Scientist: The binder covers a stretch of helices and a loop on our target, a TPR-like protein from Bacillariaceae. It is a minibinder of 64 residues.

The target sequence is: MVATCYKENWSIVFDSSIQRIEEQFQPSQLDNIILLNQPLIQRDEEEEYNNSVLKKILNDVQDAQTRYGLGHEKVAVSYSALGLIRLHMQRDPEAARRCHEYALTIFREKRLAKQIATTLNDIAFCYERLNLPDVALQHYGHSLRIFESERISEDNPQLISTRRAILRMQRR

The starting binder is: MKLKLTKKAKKDLKEALDNGNFSLIFAVLYVVDPELFEKFYSSDDYSAKSIVKAFKKALKENEK

What is that surface like?

Colleague: It mixes nonpolar patches, around the target's Leu84 and Pro157, with polar residues such as Asp60, His88 and Asp122. All structures and outcomes here are computed rather than measured.

Scientist: The first candidate is L3M, in a binder loop where Leu3 only grazes the target's Val53. What happens?

Colleague: It is predicted to boost binding and becomes the parent sequence. Met3 rests against the target's Ser52, Val53 and Lys56, the binder shifts, and its Tyr30 gains a hydrogen bond to that lysine. The longer, unbranched side chain probably reaches this helix more easily.

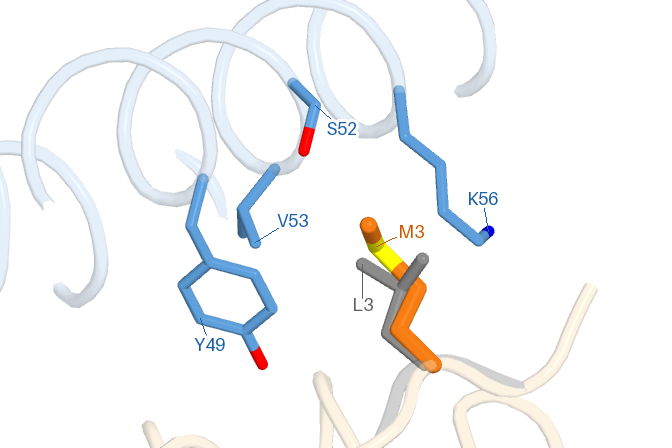
L3M beside target Tyr49, Ser52, Val53 and Lys56, with the old side chain gray, the new one orange and target residues blue. Only one of the repeated predictions is pictured each time, with dashes for its possible hydrogen bonds; the discussion ignores those that don't recur across predictions.

Scientist: What about M1A? The binder's Met1 just brushes the target's Lys56.

Colleague: Predicted binding is about the same, so Met1 stays. Alanine brushes that lysine too, suggesting this side chain contributes little.

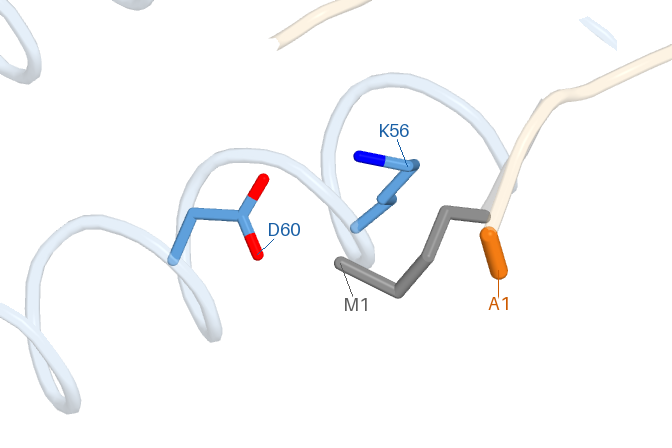
M1A near target Lys56 and Asp60.

Scientist: Next is L5M/P34W/S43L. The old residues lightly touch the target's Tyr49, Lys56 and Gln115, respectively.

Colleague: Together they are predicted to diminish binding and are dropped. Met5 and Trp34 remain marginal contacts, while Leu43 makes a backbone hydrogen bond to target Lys114. The binder moves and its Tyr41 gains contacts, so the interface offers no clear explanation, and no single change can be blamed.

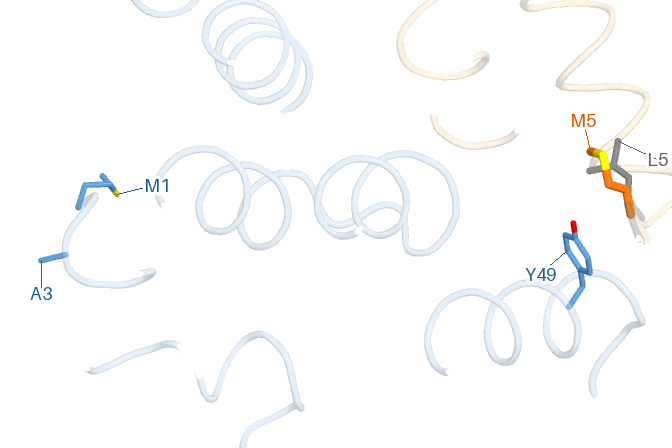
L5M with target Met1, Ala3 and Tyr49.

Scientist: And S23N? Ser23, in the binder's second helix, hydrogen-bonds to the target's His88 and lies against its Phe125.

Colleague: That leaves predicted binding essentially unchanged, and serine stays. Asn23 keeps both contacts and adds a hydrogen bond to target Asp122. Binder Phe26 meets target Pro157, but binder Tyr46 lets go of that loop, perhaps cancelling the gains.

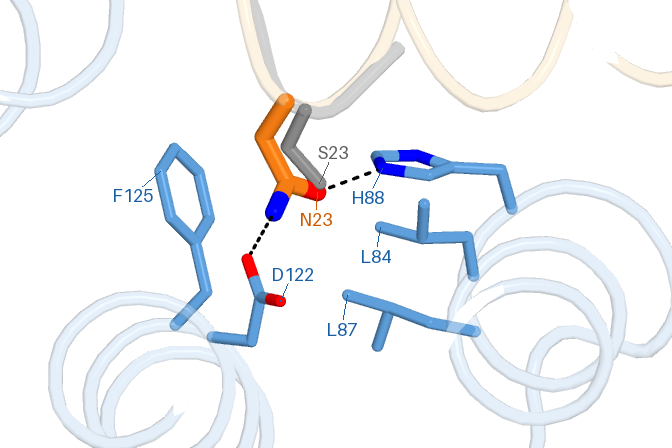
S23N among target Leu84, Leu87, His88, Asp122 and Phe125.

Scientist: Binder Ala48 sits on the target's Pro157 and bonds backbone to backbone with its Asp155. What does A48S do?

Colleague: It makes little difference to predicted binding and is not kept. Ser48 still meets the proline but loses the backbone bond. As the binder shifts, other contacts form and break, possibly balancing out.

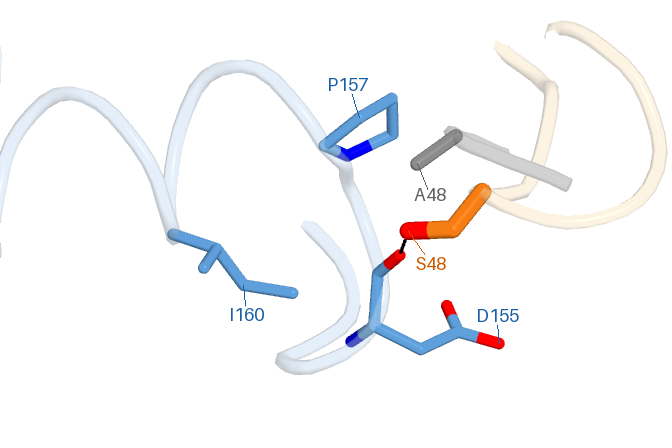
A48S beside target Asp155, Pro157 and Ile160.

Scientist: How about D44Q? Asp44, in a binder loop, skims the target's Lys114 and Ile152.

Colleague: Expected binding holds level, so the parent sequence stands. Gln44 leans on target Lys114 and Gln115 and hydrogen-bonds to Thr118. However, binder Asp45 and Tyr46 lose their bonds to target Asn156, so the loop seems to trade one attachment for another.

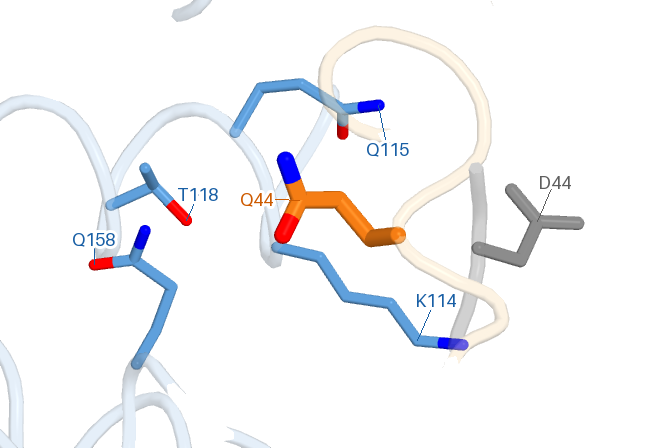
D44Q with target Lys114, Gln115, Thr118 and Gln158.

Scientist: A48R returns to the alanine that meets target Asp155 and Pro157. How does it fare?

Colleague: No real change in binding is predicted, and alanine remains. Arg48 preserves both contacts. Since the hydrogen bond uses the backbone, a longer side chain may have little to add.

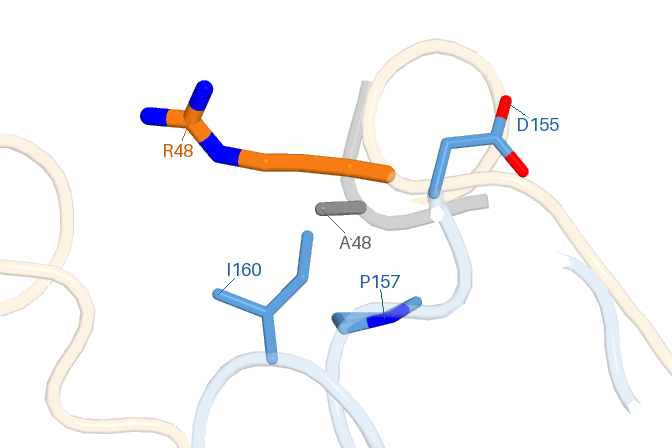
A48R beside target Asp155, Pro157 and Ile160.

Scientist: Now M3W/P34Y/A48F. On the target, the methionine covers Ser52, Val53 and Lys56, the proline grazes Lys56, and the alanine holds Asp155 and Pro157.

Colleague: This candidate is predicted to diminish binding and is set aside. Neither Trp3 nor Tyr34 finds a lasting contact, although Phe48 keeps alanine's partners and adds target Ile160. The binder shifts, and its Asp45 and Tyr46 lose bonds to target Asn156. Losing the methionine's packing plausibly hurts, but that change is not isolated.

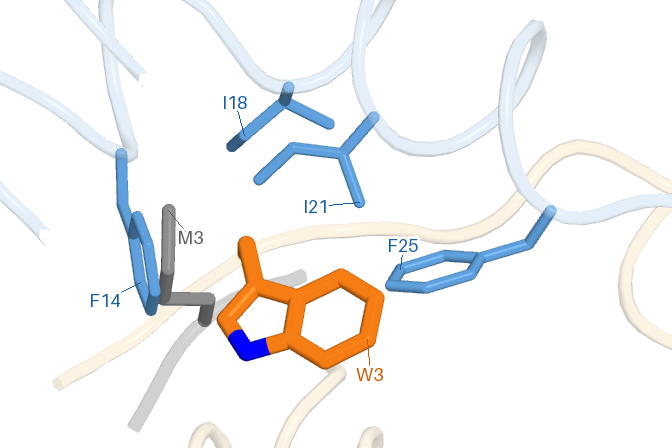
M3W, with the old binder laid onto the new pose, and target Phe14, Ile18, Ile21 and Phe25.

Scientist: What of E63S? Glu63, in the binder's fourth helix, has no stable contact with the target.

Colleague: Predicted binding hardly moves, so Glu63 stays. Serine finds no partner either, which probably explains it, though the binder shifts and its Val31 leaves target Val53.

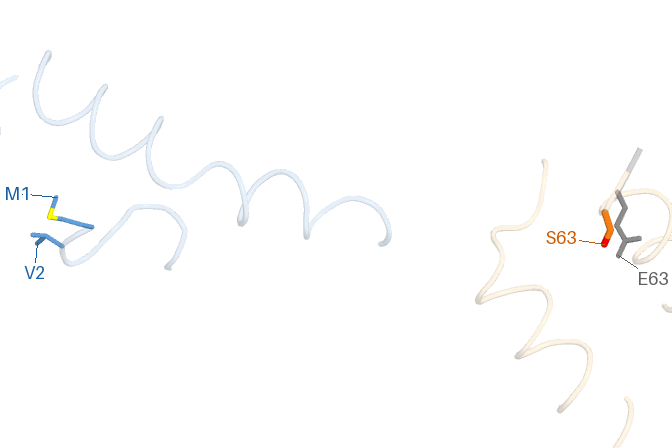
E63S with target Met1 and Val2.

Scientist: Then F22Y, where the binder's Phe22 rests on the target's Pro157?

Colleague: The two are predicted to bind about equally, and phenylalanine is retained. Tyr22 touches target Pro157 and Ser161, while binder Tyr30 loses its bond to target Lys56. The aromatic ring they share likely does the useful packing.

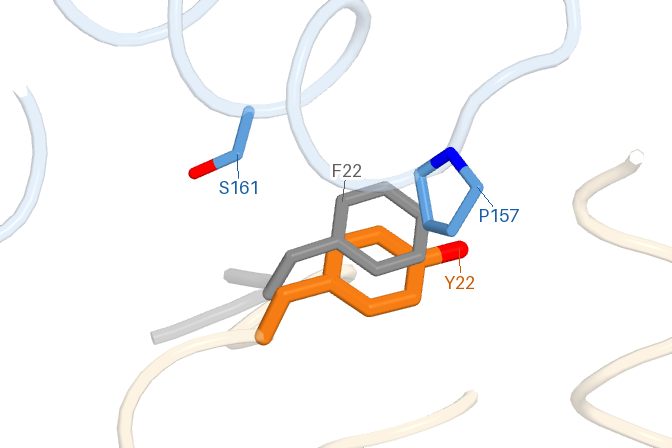
F22Y against target Pro157 and Ser161.

Scientist: Consider S23V/V31I/Y46Q. The serine meets target His88 and Phe125, the valine meets Val53, and the tyrosine meets Asn156 and Pro157.

Colleague: The prediction is diminished binding, so none is carried forward. Val23 keeps both neighbours but has no hydroxyl to bond with the histidine. Ile31 adds target Ile85 and Met89. Gln46 still touches the proline, but both it and binder Asp45 lack the bonds to target Asn156. The lost hydrogen bonds may outweigh the added packing, though the changes cannot be separated.

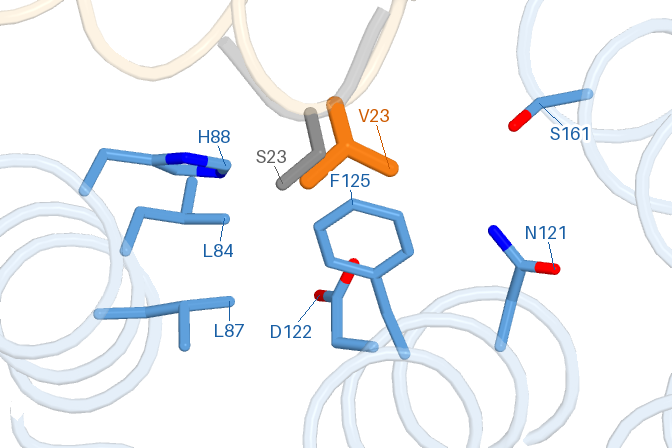
S23V among target Leu84, Leu87, His88, Asp122 and Phe125.

Scientist: What about Y41W? Tyr41, in the binder's third helix, lies against target Val77, Ser80 and Thr118 and hydrogen-bonds to Asp122.

Colleague: Modelled binding is much as before, and tyrosine stays. Trp41 adds target Phe107 and Gln115 but gives up the Asp122 bond. Binder Asp44 gains a salt bridge to target Lys114, while the bonds to target Asn156 disappear. It looks like an even exchange.

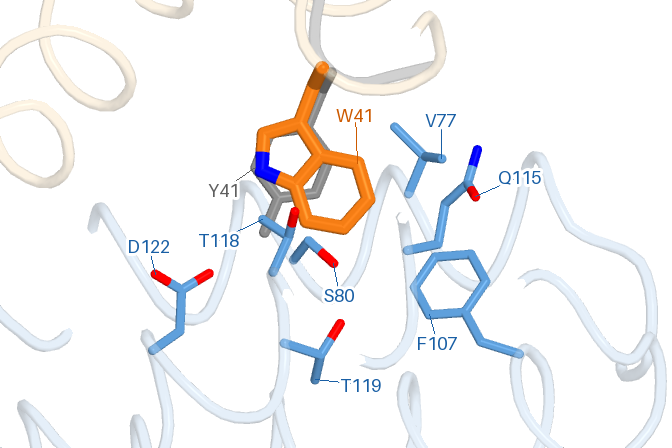
Y41W among target Val77, Ser80, Phe107, Gln115, Thr118 and Asp122.

Scientist: And K8F? Lys8, in the binder's first helix, rests against the target's Glu46, close to its Arg91.

Colleague: This change is predicted to boost binding and joins L3M in the parent sequence. The binder shifts, and Phe8 has no consistent target contact in this model. The benefit may therefore come from removing a positive charge beside the positive arginine.

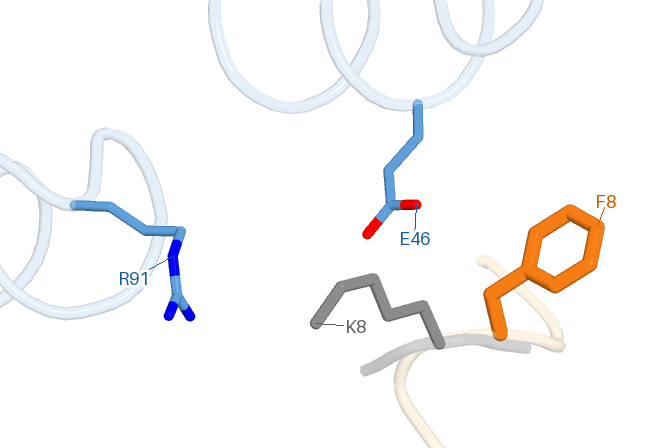
K8F near target Glu46 and Arg91.

Scientist: Next comes T6S/D12R/D45K. Binder Thr6 touches target Tyr49, and binder Asp12 has no regular partner. Binder Asp45 lies on target Ile152 and hydrogen-bonds to Ser153 and Asn156.

Colleague: Binding is predicted to stay about level, so the parent sequence is unchanged. Ser6 keeps the tyrosine contact, Arg12 bonds to the backbone of target His88 but approaches the like-charged Arg91, and Lys45 loses the aspartate's contacts. New hydrogen bonds from binder Tyr41 may help compensate.

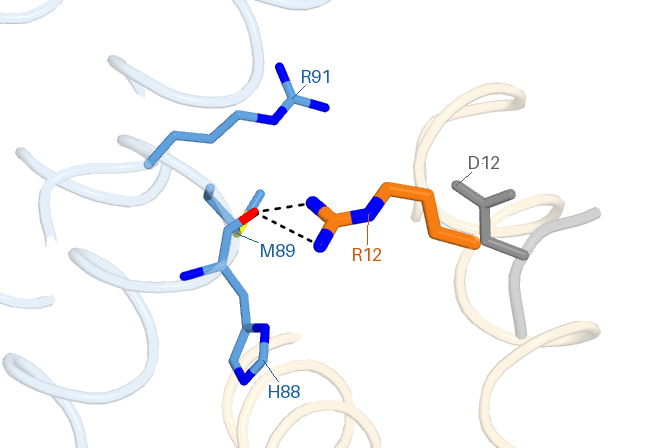
D12R near target His88, Met89 and Arg91.

Scientist: How does T6S/S42T/I51L do? The threonine sits on target Tyr49, the serine brushes Val77 and Gln115, and the isoleucine rests on Pro157.

Colleague: A boost in binding is predicted, and all three enter the parent sequence. Each new residue keeps the same partners, so the contacts do not explain the gain. Leucine generally suits a helix better than isoleucine, which might help the binder's fourth helix, but no change can be credited alone.

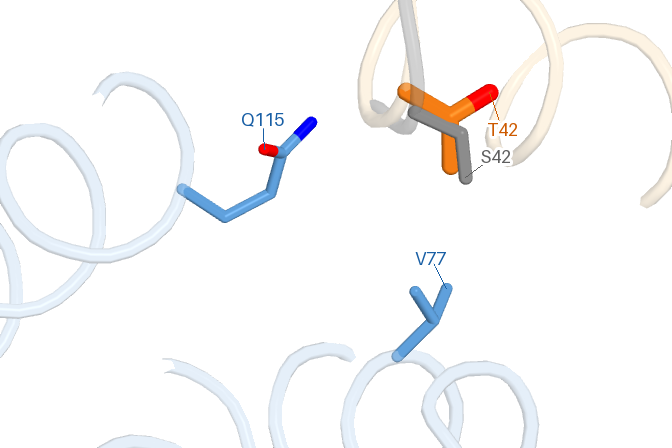
S42T beside target Val77 and Gln115.

Scientist: And K7R? Lys7, in the binder's first helix, makes no lasting target contact.

Colleague: Predicted binding is comparable, so lysine stays. Arg7 forms a salt bridge with target Glu45, while binder Asp44 loses its backbone bond to target Lys114. These may offset each other, and salt bridges often add little where water competes.

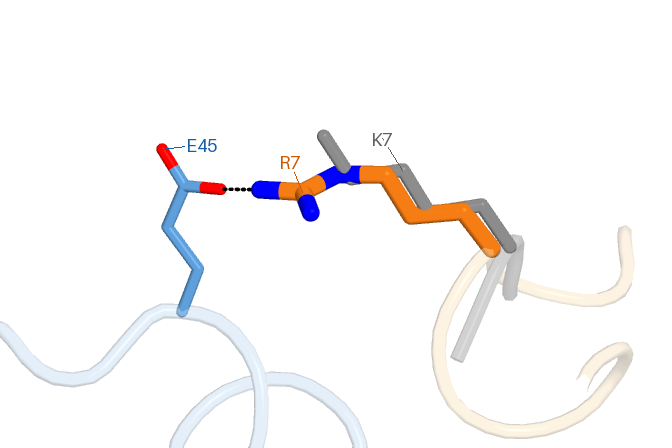
K7R with target Glu45.

Scientist: Which design comes out best overall?

Colleague: The one carrying L3M/T6S/K8F/S42T/I51L. Together these changes are predicted to boost binding greatly over the start, and the interface is modelled with confidence. In this complex, binder Phe8 does settle against target Glu45 and Glu46.

Its sequence is: MKMKLSKFAKKDLKEALDNGNFSLIFAVLYVVDPELFEKFYTSDDYSAKSLVKAFKKALKENEK

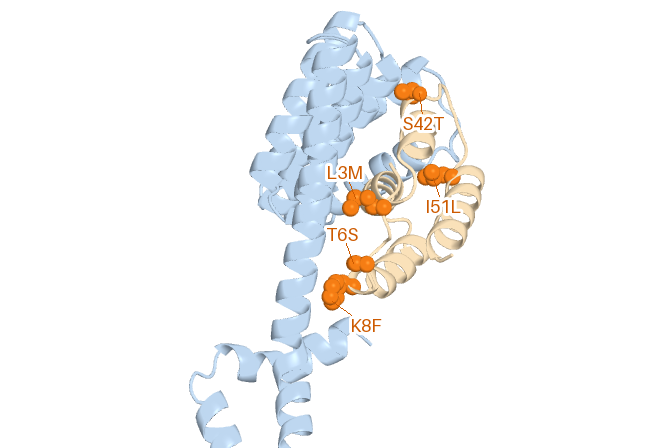
The whole final complex, with the target pale blue, the binder pale orange and side chains that differ from the start as orange spheres.

Scientist: So what does this target want from a binder?

Colleague: The predictions favor a nonpolar core edged with hydrogen bonds. The binder's small Ala27 and aromatic Tyr30 and Phe37 cover the target around Ala81, Leu84 and Ile85, and binder Glu38 pairs with target Lys74, although no candidate varies those positions. Hydroxyls on binder Ser23 and Tyr41 suit target His88 and Asp122, with asparagine and tryptophan tolerated, respectively.

Around target Pro157, the favored binder has an aromatic ring at 22, tyrosine at 46 and leucine at 51, while position 48 accepts small or long side chains. At the other end, the predictions favor flexible methionine at binder position 3 and phenylalanine over lysine at 8, near target Arg91.

They argue against combinations that put bulky tryptophan at binder position 3 or remove the hydrogen-bonding side chain at 23, though neither is tested alone. Extra contacts are also no guarantee of stronger predicted binding: candidates that gain them while loosening the hold on target Asn156 come out level or worse.